Client: My target is a plasmid stabilization protein from Bacteroidota: MNFETSRQFDKMIFKIKDQSVKIRLKKIILRIAEAKNLNEIPNLTPIVGHPNYYRIKFGDYRVGISLEEDTIWFLYFGKRDESTYKKFP

My starting nanobody is: EVQLVESGGGLVQPGGSLRLSCAASGRSISSYIMGWFRQAPGQEREFVALIFWNGALTDYSDSAKGRFTISRDNAKNTVYLQMNSLKPEDTGVYFCAALRLRMGGEWYWGQGTQVTVSS

Computed backbone of the complex, before any changes:
């Protein structure tokens, strides 16, 4: 599966100031790139009512992704309570 | 597939600086995590630095932190390594590397450029 990132996701990650959050996010992205399937990605959960949409949790933060054909879209990064207001899903 | 050509290596005295360049072709590096690795004679290739597709996230080995800066210019399809305060221990062949942003992605490697730090 190829990766794509939305403009929203890219803006969100540019705003990260906390170094521990950056370290954790880098590990998550590299783990997805190295994974053979979604089951190898820890803390990945499907989003109820939204087929092909997933959330990766770490602390108070979430990475939102979608699977579209052969592509993983990175769509969202933020705190767990912000996703609805940033239109994710 | 992406092809990588490194340049900018050479002989430099301890304390000196070099800027390495990695010119990519075949594919846009905007869909890759880019990096630099190095290999001294008789040693395994070791990690130096990584930079993510938009430059927002970078990572460095302990030996590179504070001395080396990785950067990328996606419009020029090029990655750089600014190396300052060079030490003899930094001597080796420096390889540009690209990890394709995909599940089960492979690393692609350049041919390397020699860096020699000597009095």
């Amino acid at each position: 599966m190829n990766f794509e990132t939305s403009r929203q996701f890219d803006k969100m990650i540019f705003k990260i100031k906390d170094q521990s959050v950056k370290i954790r996010l880098k590990k998550i992205i590299l783990r997805i790139a190295e994974a053979k399937n979604l089951n190898e990605i820890p803390n990945l959960t499907p989003i109820v009512g939204h087929p092909n949409y997933y959330r990766i949790k770490f602390g108070d933060y979430r990475v939102g992704i979608s699977l579209e054909e052969d592509t993983i879209w990175f769509l969202y990064f933020g705190k767990r309570d912000e996703s609805t207001y940033k239109k994710f899903p | 597939e992406v092809q990588l050509v490194e340049s900018g290596g050479g002989l430099v005295q301890p304390g000196g600086s070099l800027r390495l360049s990695c010119a990519a072709s075949g594919r846009s590096i905007s869909s890759y995590i880019m990096g630099w690795f190095r290999q001294a004679p008789g040693q395994e290739r070791e990690f130096v630095a990584l930079i993510f597709w938009n430059g927002a996230l970078t990572d460095y080995s302990d030996s590179a932190k504070g001395r080396f800066t990785i950067s990328r210019d996606n419009a020029k399809n090029t990655v750089y390594l600014q190396m300052n305060s060079l030490k003899p221990e930094d001597t080796g062949v420096y390889f540009c590397a690209a990890l394709r942003l995909r599940m089960g992605g492979e690393w692609y490697w350049g041919q390397g450029t020699q860096v020699t730090v000597s009095s």

Where do they meet?

Consultant: The binder's CDR2 lies against target helices. Its Phe52, Trp53, Ala56 and Leu57 cover a patch including Phe9, Ile13, Phe14, Leu25 and Ile29, while its Asp59 pairs with target Lys26. CDR3 makes backbone hydrogen bonds to target Met1, Phe3, Ala33 and Ala35. Numbering is sequential along each chain. All structures and outcomes here are computed predictions, untested by experiment.

Client: Does Arg100Trp+Leu101Tyr+Gly105Asp compromise recognition of the target?

Consultant: Yes, severely, in the prediction. Binder Leu101 and Gly105 originally bond to the backbone of target Phe3 and Ala33, and Arg100 grazes target Asn2. The variant cannot be placed reliably, and no single edit can be blamed.

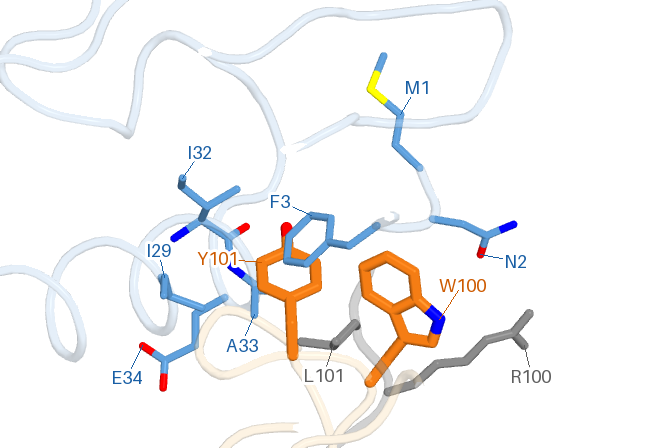
Leu101Tyr+Arg100Trp laid onto the earlier pose near target Asn2, Phe3 and Ala33, with old side chains gray, new ones orange and target residues blue. Dashes in these pictures mark polar contacts in a single prediction; only those that persist from model to model count as bonds in the text.

Client: Would Leu101Val hurt how this binder sticks?

Consultant: Yes, it's predicted to hurt. Valine touches target Phe74 instead of Phe3, and the backbone bonds to target Phe3 and Met1 disappear. A shorter side chain, branched close to the backbone, may seat the loop poorly.

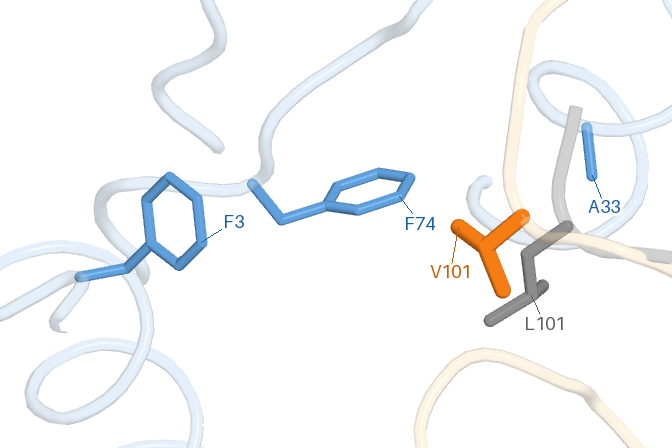
Leu101Val with target Phe3, Ala33 and Phe74.

Client: Which direction does affinity move with Ile33Asp?

Consultant: Sharply downward, as modelled. Binder Ile33 only brushes target Ile29 and Leu30, yet with aspartate no convincing complex emerges. Burying a charge beside those nonpolar residues is probably costly.

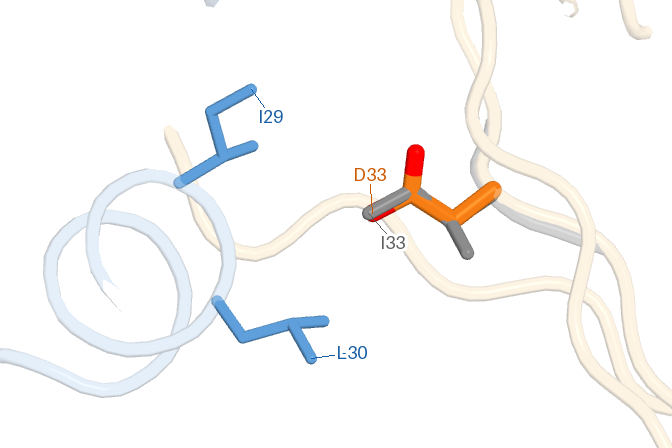
Ile33Asp laid onto the earlier pose beside target Ile29 and Leu30.

Client: Does Phe52Trp+Gly55Arg+Ala56His compromise recognition?

Consultant: Yes, predicted recognition suffers. Tryptophan keeps phenylalanine's contacts, and arginine finds no steady partner. Histidine trades target Ile13 for Lys22 and bonds to the target's Ile16 backbone, while binder Leu57 loses target Leu25. Crowding is plausible, though the edits aren't separated.

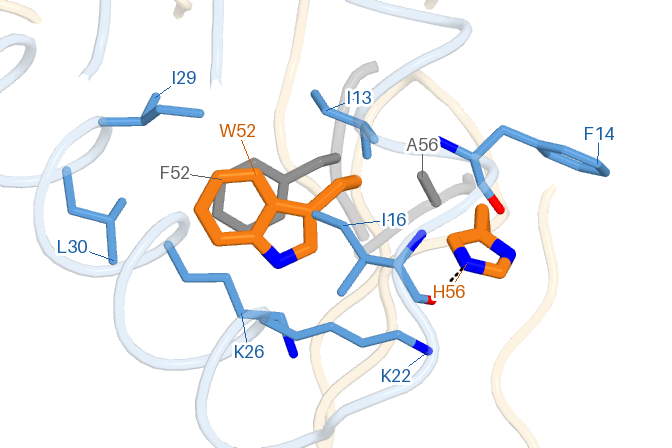
Ala56His+Phe52Trp with target Ile13, Phe14, Ile16, Lys22 and Lys26.

Client: Would Ala56Phe+Leu99Asp+Arg102Ser hurt binding?

Consultant: Yes, it's predicted to hurt badly, leaving no dependable binding position. It adds bulk where alanine meets target Ile13 and Phe14, puts a charge near target Leu30 and Ala33, and removes an arginine skimming the target's N-terminus. Any of these could contribute.

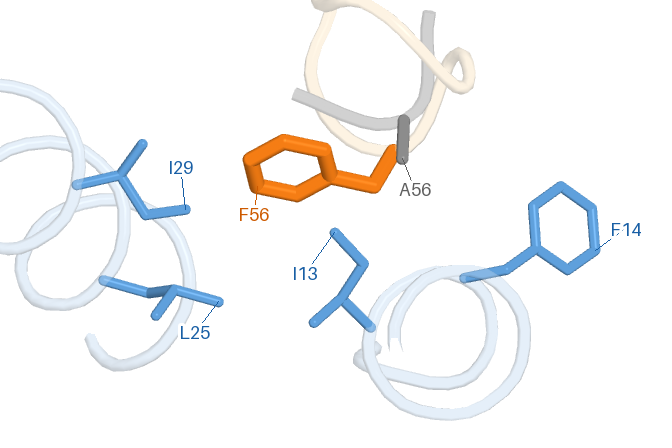
Ala56Phe with target Ile13, Phe14, Leu25 and Ile29.

Client: Where does affinity go with Leu57Arg+Asp59Glu+Gly105Trp?

Consultant: Far downward, by prediction, and the complex becomes uncertain. Arginine brings positive charge to where leucine rests on target Lys22, Leu25 and Lys26. Glutamate lengthens the side chain paired with that Lys26, and tryptophan replaces a glycine bonded to target Ala33. Repulsion or crowding might be responsible.

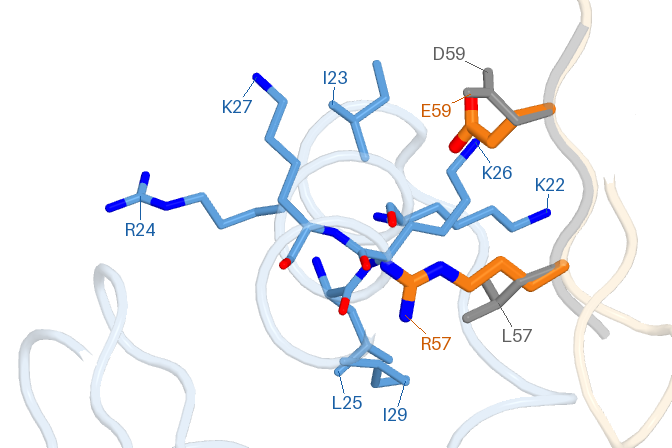
Leu57Arg+Asp59Glu laid onto the earlier pose near target Lys22, Leu25 and Lys26.

Client: Does Leu99Ile compromise recognition?

Consultant: Yes, recognition is expected to weaken. Light contact with target Leu30 and Ala33 gives way to light contact with Glu34, which hardly explains the decline.

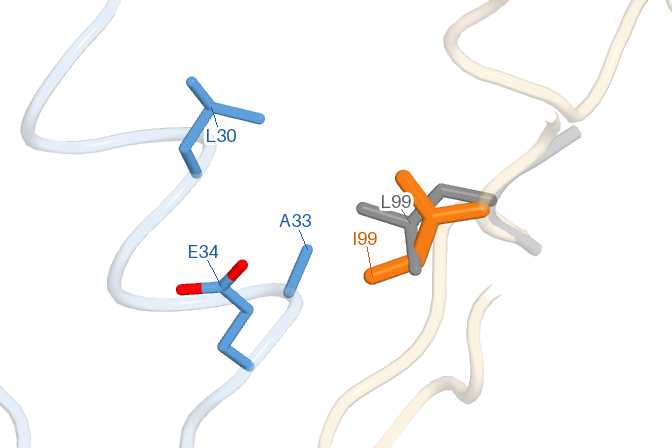
Leu99Ile with target Leu30, Ala33 and Glu34.

Client: Would Ser31His hurt how it sticks?

Consultant: No, it's predicted to help, actually. This CDR1 serine has no steady partner, whereas histidine just reaches target Glu4. A polar interaction at the rim may contribute, though the contact is faint. Ser31His is carried forward, giving a new best design so far.

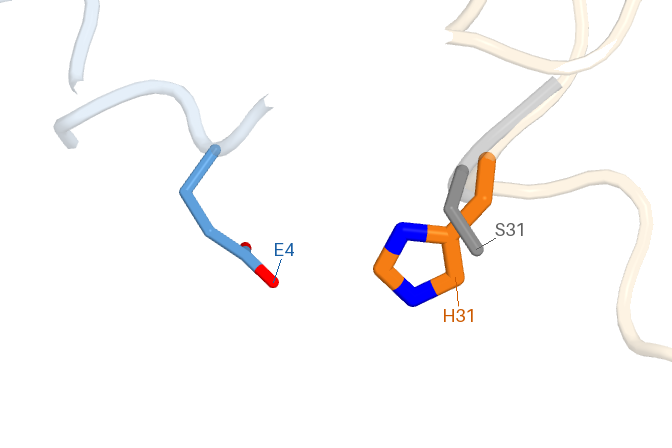
Ser31His beside target Glu4.

Client: Which direction does affinity move when Thr58Tyr is added?

Consultant: Predicted affinity stays about level, so threonine remains. Either residue bonds to target Lys26 through its own backbone, which may make the side chain unimportant. Binder Arg102 also settles against target Asn2, without evident benefit.

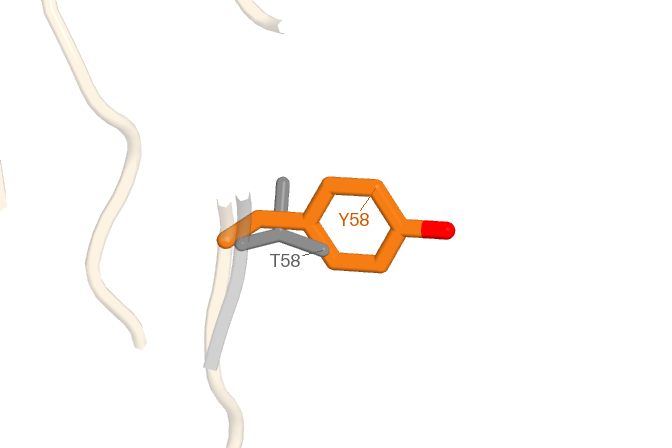
Thr58Tyr, with no target residue close enough to draw.

Client: Does Ala56Tyr compromise recognition?

Consultant: Yes, modelled recognition falls. Tyrosine retains target Ile13 and Phe14 and adds hydrogen bonds to target Lys22 and the Ile16 backbone, while binder Trp53 loses target Phe9. I infer that a large ring disturbs the fit more than its new bonds repay.

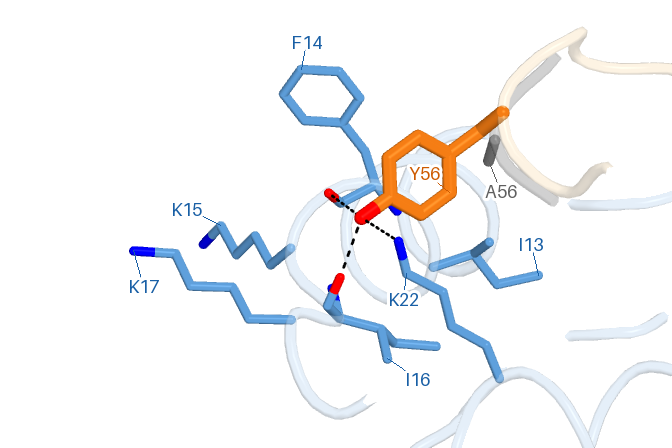
Ala56Tyr with target Ile13, Phe14, Ile16 and Lys22.

Client: Would His31Lys+Asn54His+Met103Phe hurt binding?

Consultant: Yes, it's expected to. Lysine forms a salt bridge with target Glu4, His54 bonds to target Asp10, and phenylalanine adds target Lys36 and Ile41 to methionine's contacts. But binder Gly104 and Gly105 lose their backbone bonds to target Ala33, and Trp53 leaves target Phe9. The ring may displace CDR3, although that edit isn't isolated.

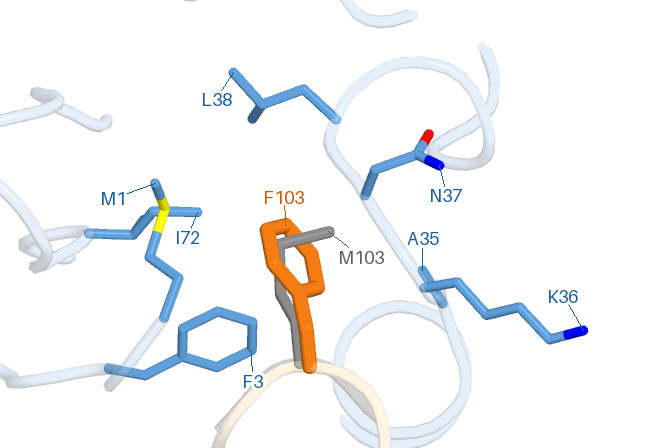
Met103Phe with target Met1, Phe3, Ala35, Leu38 and Ile72.

Client: With Ser31His in place, which way does Leu101Val move affinity?

Consultant: Steeply downward, in the prediction. This time valine keeps leucine's backbone bond and packing with target Phe3. Binder Met103 loses that ring, Trp53 gains it, and Arg102 leans onto target Met1 and Asn2. These shifts don't readily explain so large a drop.

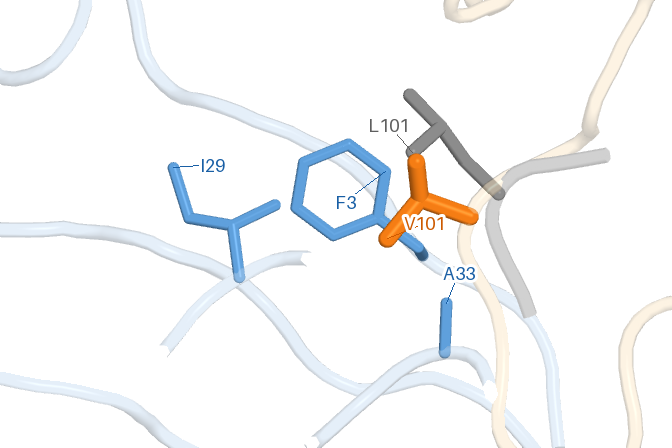
Leu101Val with target Phe3, Ile29 and Ala33.

Client: Does Arg102Lys compromise recognition?

Consultant: No, predicted recognition is essentially unaffected, and arginine stays. Both positive side chains merely skim target Met1, Asn2, Phe3 and Ala33, probably explaining the tolerance. Elsewhere, binder Met103 trades target Ile72 for Lys36, and Trp53 loses target Phe9, so that loss needn't be harmful.

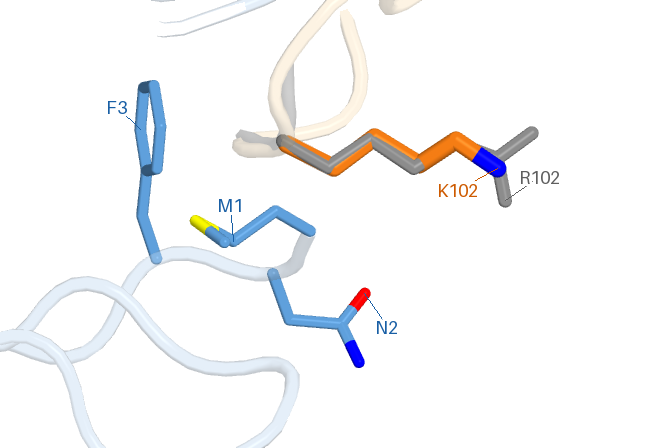
Arg102Lys with target Met1, Asn2 and Phe3.

Client: Would Leu101Lys hurt how it sticks?

Consultant: Yes, it's predicted to hurt. Lysine preserves the backbone bond and packing with target Phe3, but binder Met103 loses that ring, and Trp53 moves to it from target Phe9. A charge probably suits this nonpolar surface less well than leucine does.

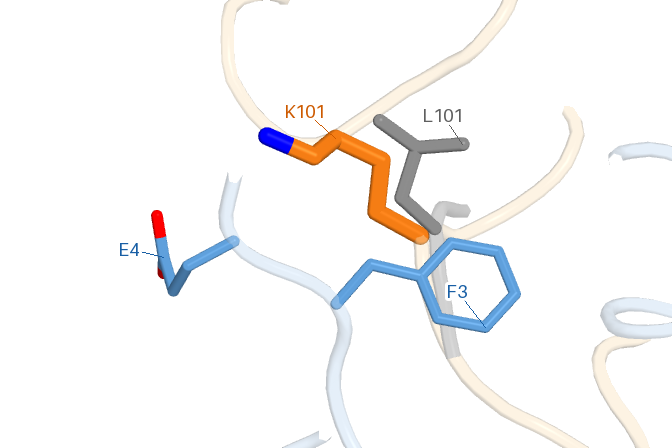
Leu101Lys with target Phe3 and Glu4.

Client: Which direction does affinity move with Leu57Val+Thr58Val+Arg100Leu?

Consultant: Upward, as computed, so all three join the best design so far. Val57 keeps target Lys22 but releases Leu25 and Lys26. The backbone bond from position 58 switches from target Lys26 to Gln19, and Leu100 gives up arginine's faint touch on target Asn2.

Binder Leu50 now reaches target Lys26, Phe52 exchanges target Leu30 for Ile13 and Leu25, and Trp53 loses target Phe9 and Ile29. CDR2 seems to resettle on the helices, but no edit earns individual credit.

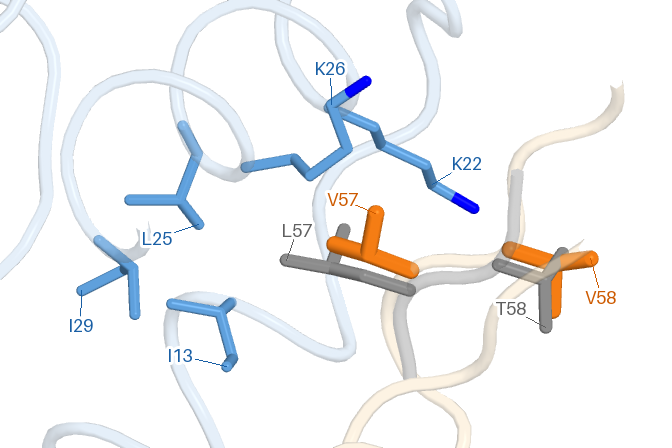
Leu57Val+Thr58Val with target Ile13, Lys22, Leu25 and Lys26.

Client: Does Met103Leu compromise recognition?

Consultant: No, predicted recognition improves, and the edit is kept. Leucine holds the backbone bond to target Met1 and methionine's packing partners, including target Phe3, Leu38 and Ile72, and adds target Ile32. Its compact, less flexible side chain may fill this largely nonpolar pocket more snugly.

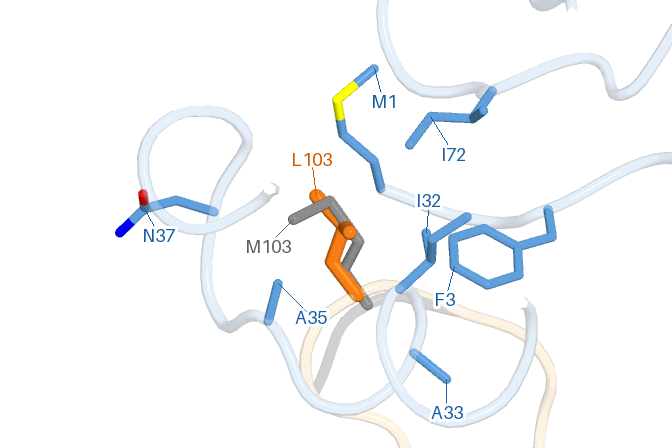
Met103Leu with target Met1, Phe3, Ile32 and Ile72.

Client: Would Leu101Met hurt binding?

Consultant: No, it's expected to help, and it is carried forward. Methionine makes the same backbone bond and packing with target Phe3 as leucine, so the contacts don't explain the gain. Perhaps a flexible nonpolar chain adapts to the ring without valine's short reach or lysine's charge.

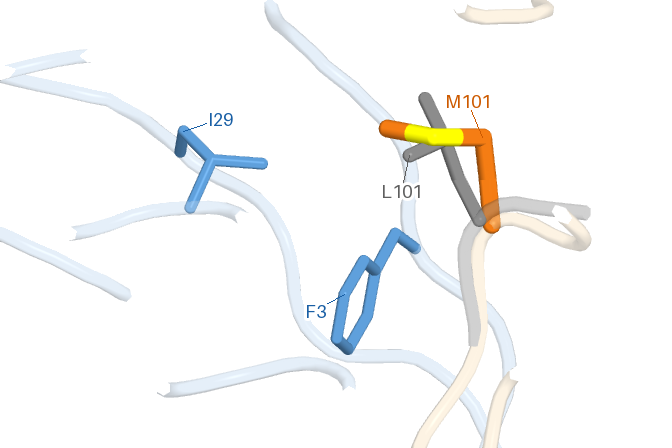
Leu101Met with target Phe3 and Ile29.

Client: Which design is best overall?

Consultant: The one carrying Ser31His+Leu57Val+Thr58Val+Arg100Leu+Leu101Met+Met103Leu. It is predicted to be far better than the start, with a confidently modelled interface. Its sequence is: EVQLVESGGGLVQPGGSLRLSCAASGRSISHYIMGWFRQAPGQEREFVALIFWNGAVVDYSDSAKGRFTISRDNAKNTVYLQMNSLKPEDTGVYFCAALLMRLGGEWYWGQGTQVTVSS

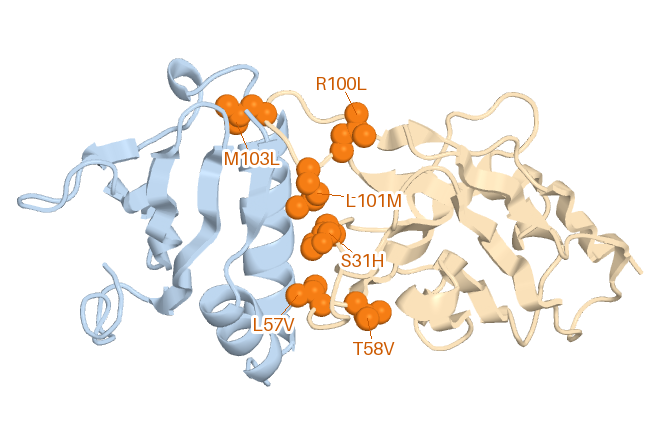
The final complex, with the target pale blue, the binder pale orange and side chains that differ from the start as orange spheres.

Client: What does this target want from a binder?

Consultant: In CDR3, the predictions favor nonpolar side chains on a hydrogen-bonded backbone: methionine at 101 against target Phe3, leucine at 103 among target Ile32, Leu38 and Ile72, and the retained glycines at 104 and 105 bonding to target Ala33.

In CDR2, the favored design keeps aromatic Phe52 and Trp53 on the helices, a small Ala56 against target Ile13 and Phe14, and an acidic Asp59 paired with target Lys26. Valines at 57 and 58 are supported only as a set with Leu100. In CDR1, histidine is preferred to serine at 31.

The predictions disfavor aspartate at binder position 33, large rings at 56, isoleucine at 99, and valine or lysine at 101. They also argue against chasing extra hydrogen bonds or salt bridges at the expense of the existing fit.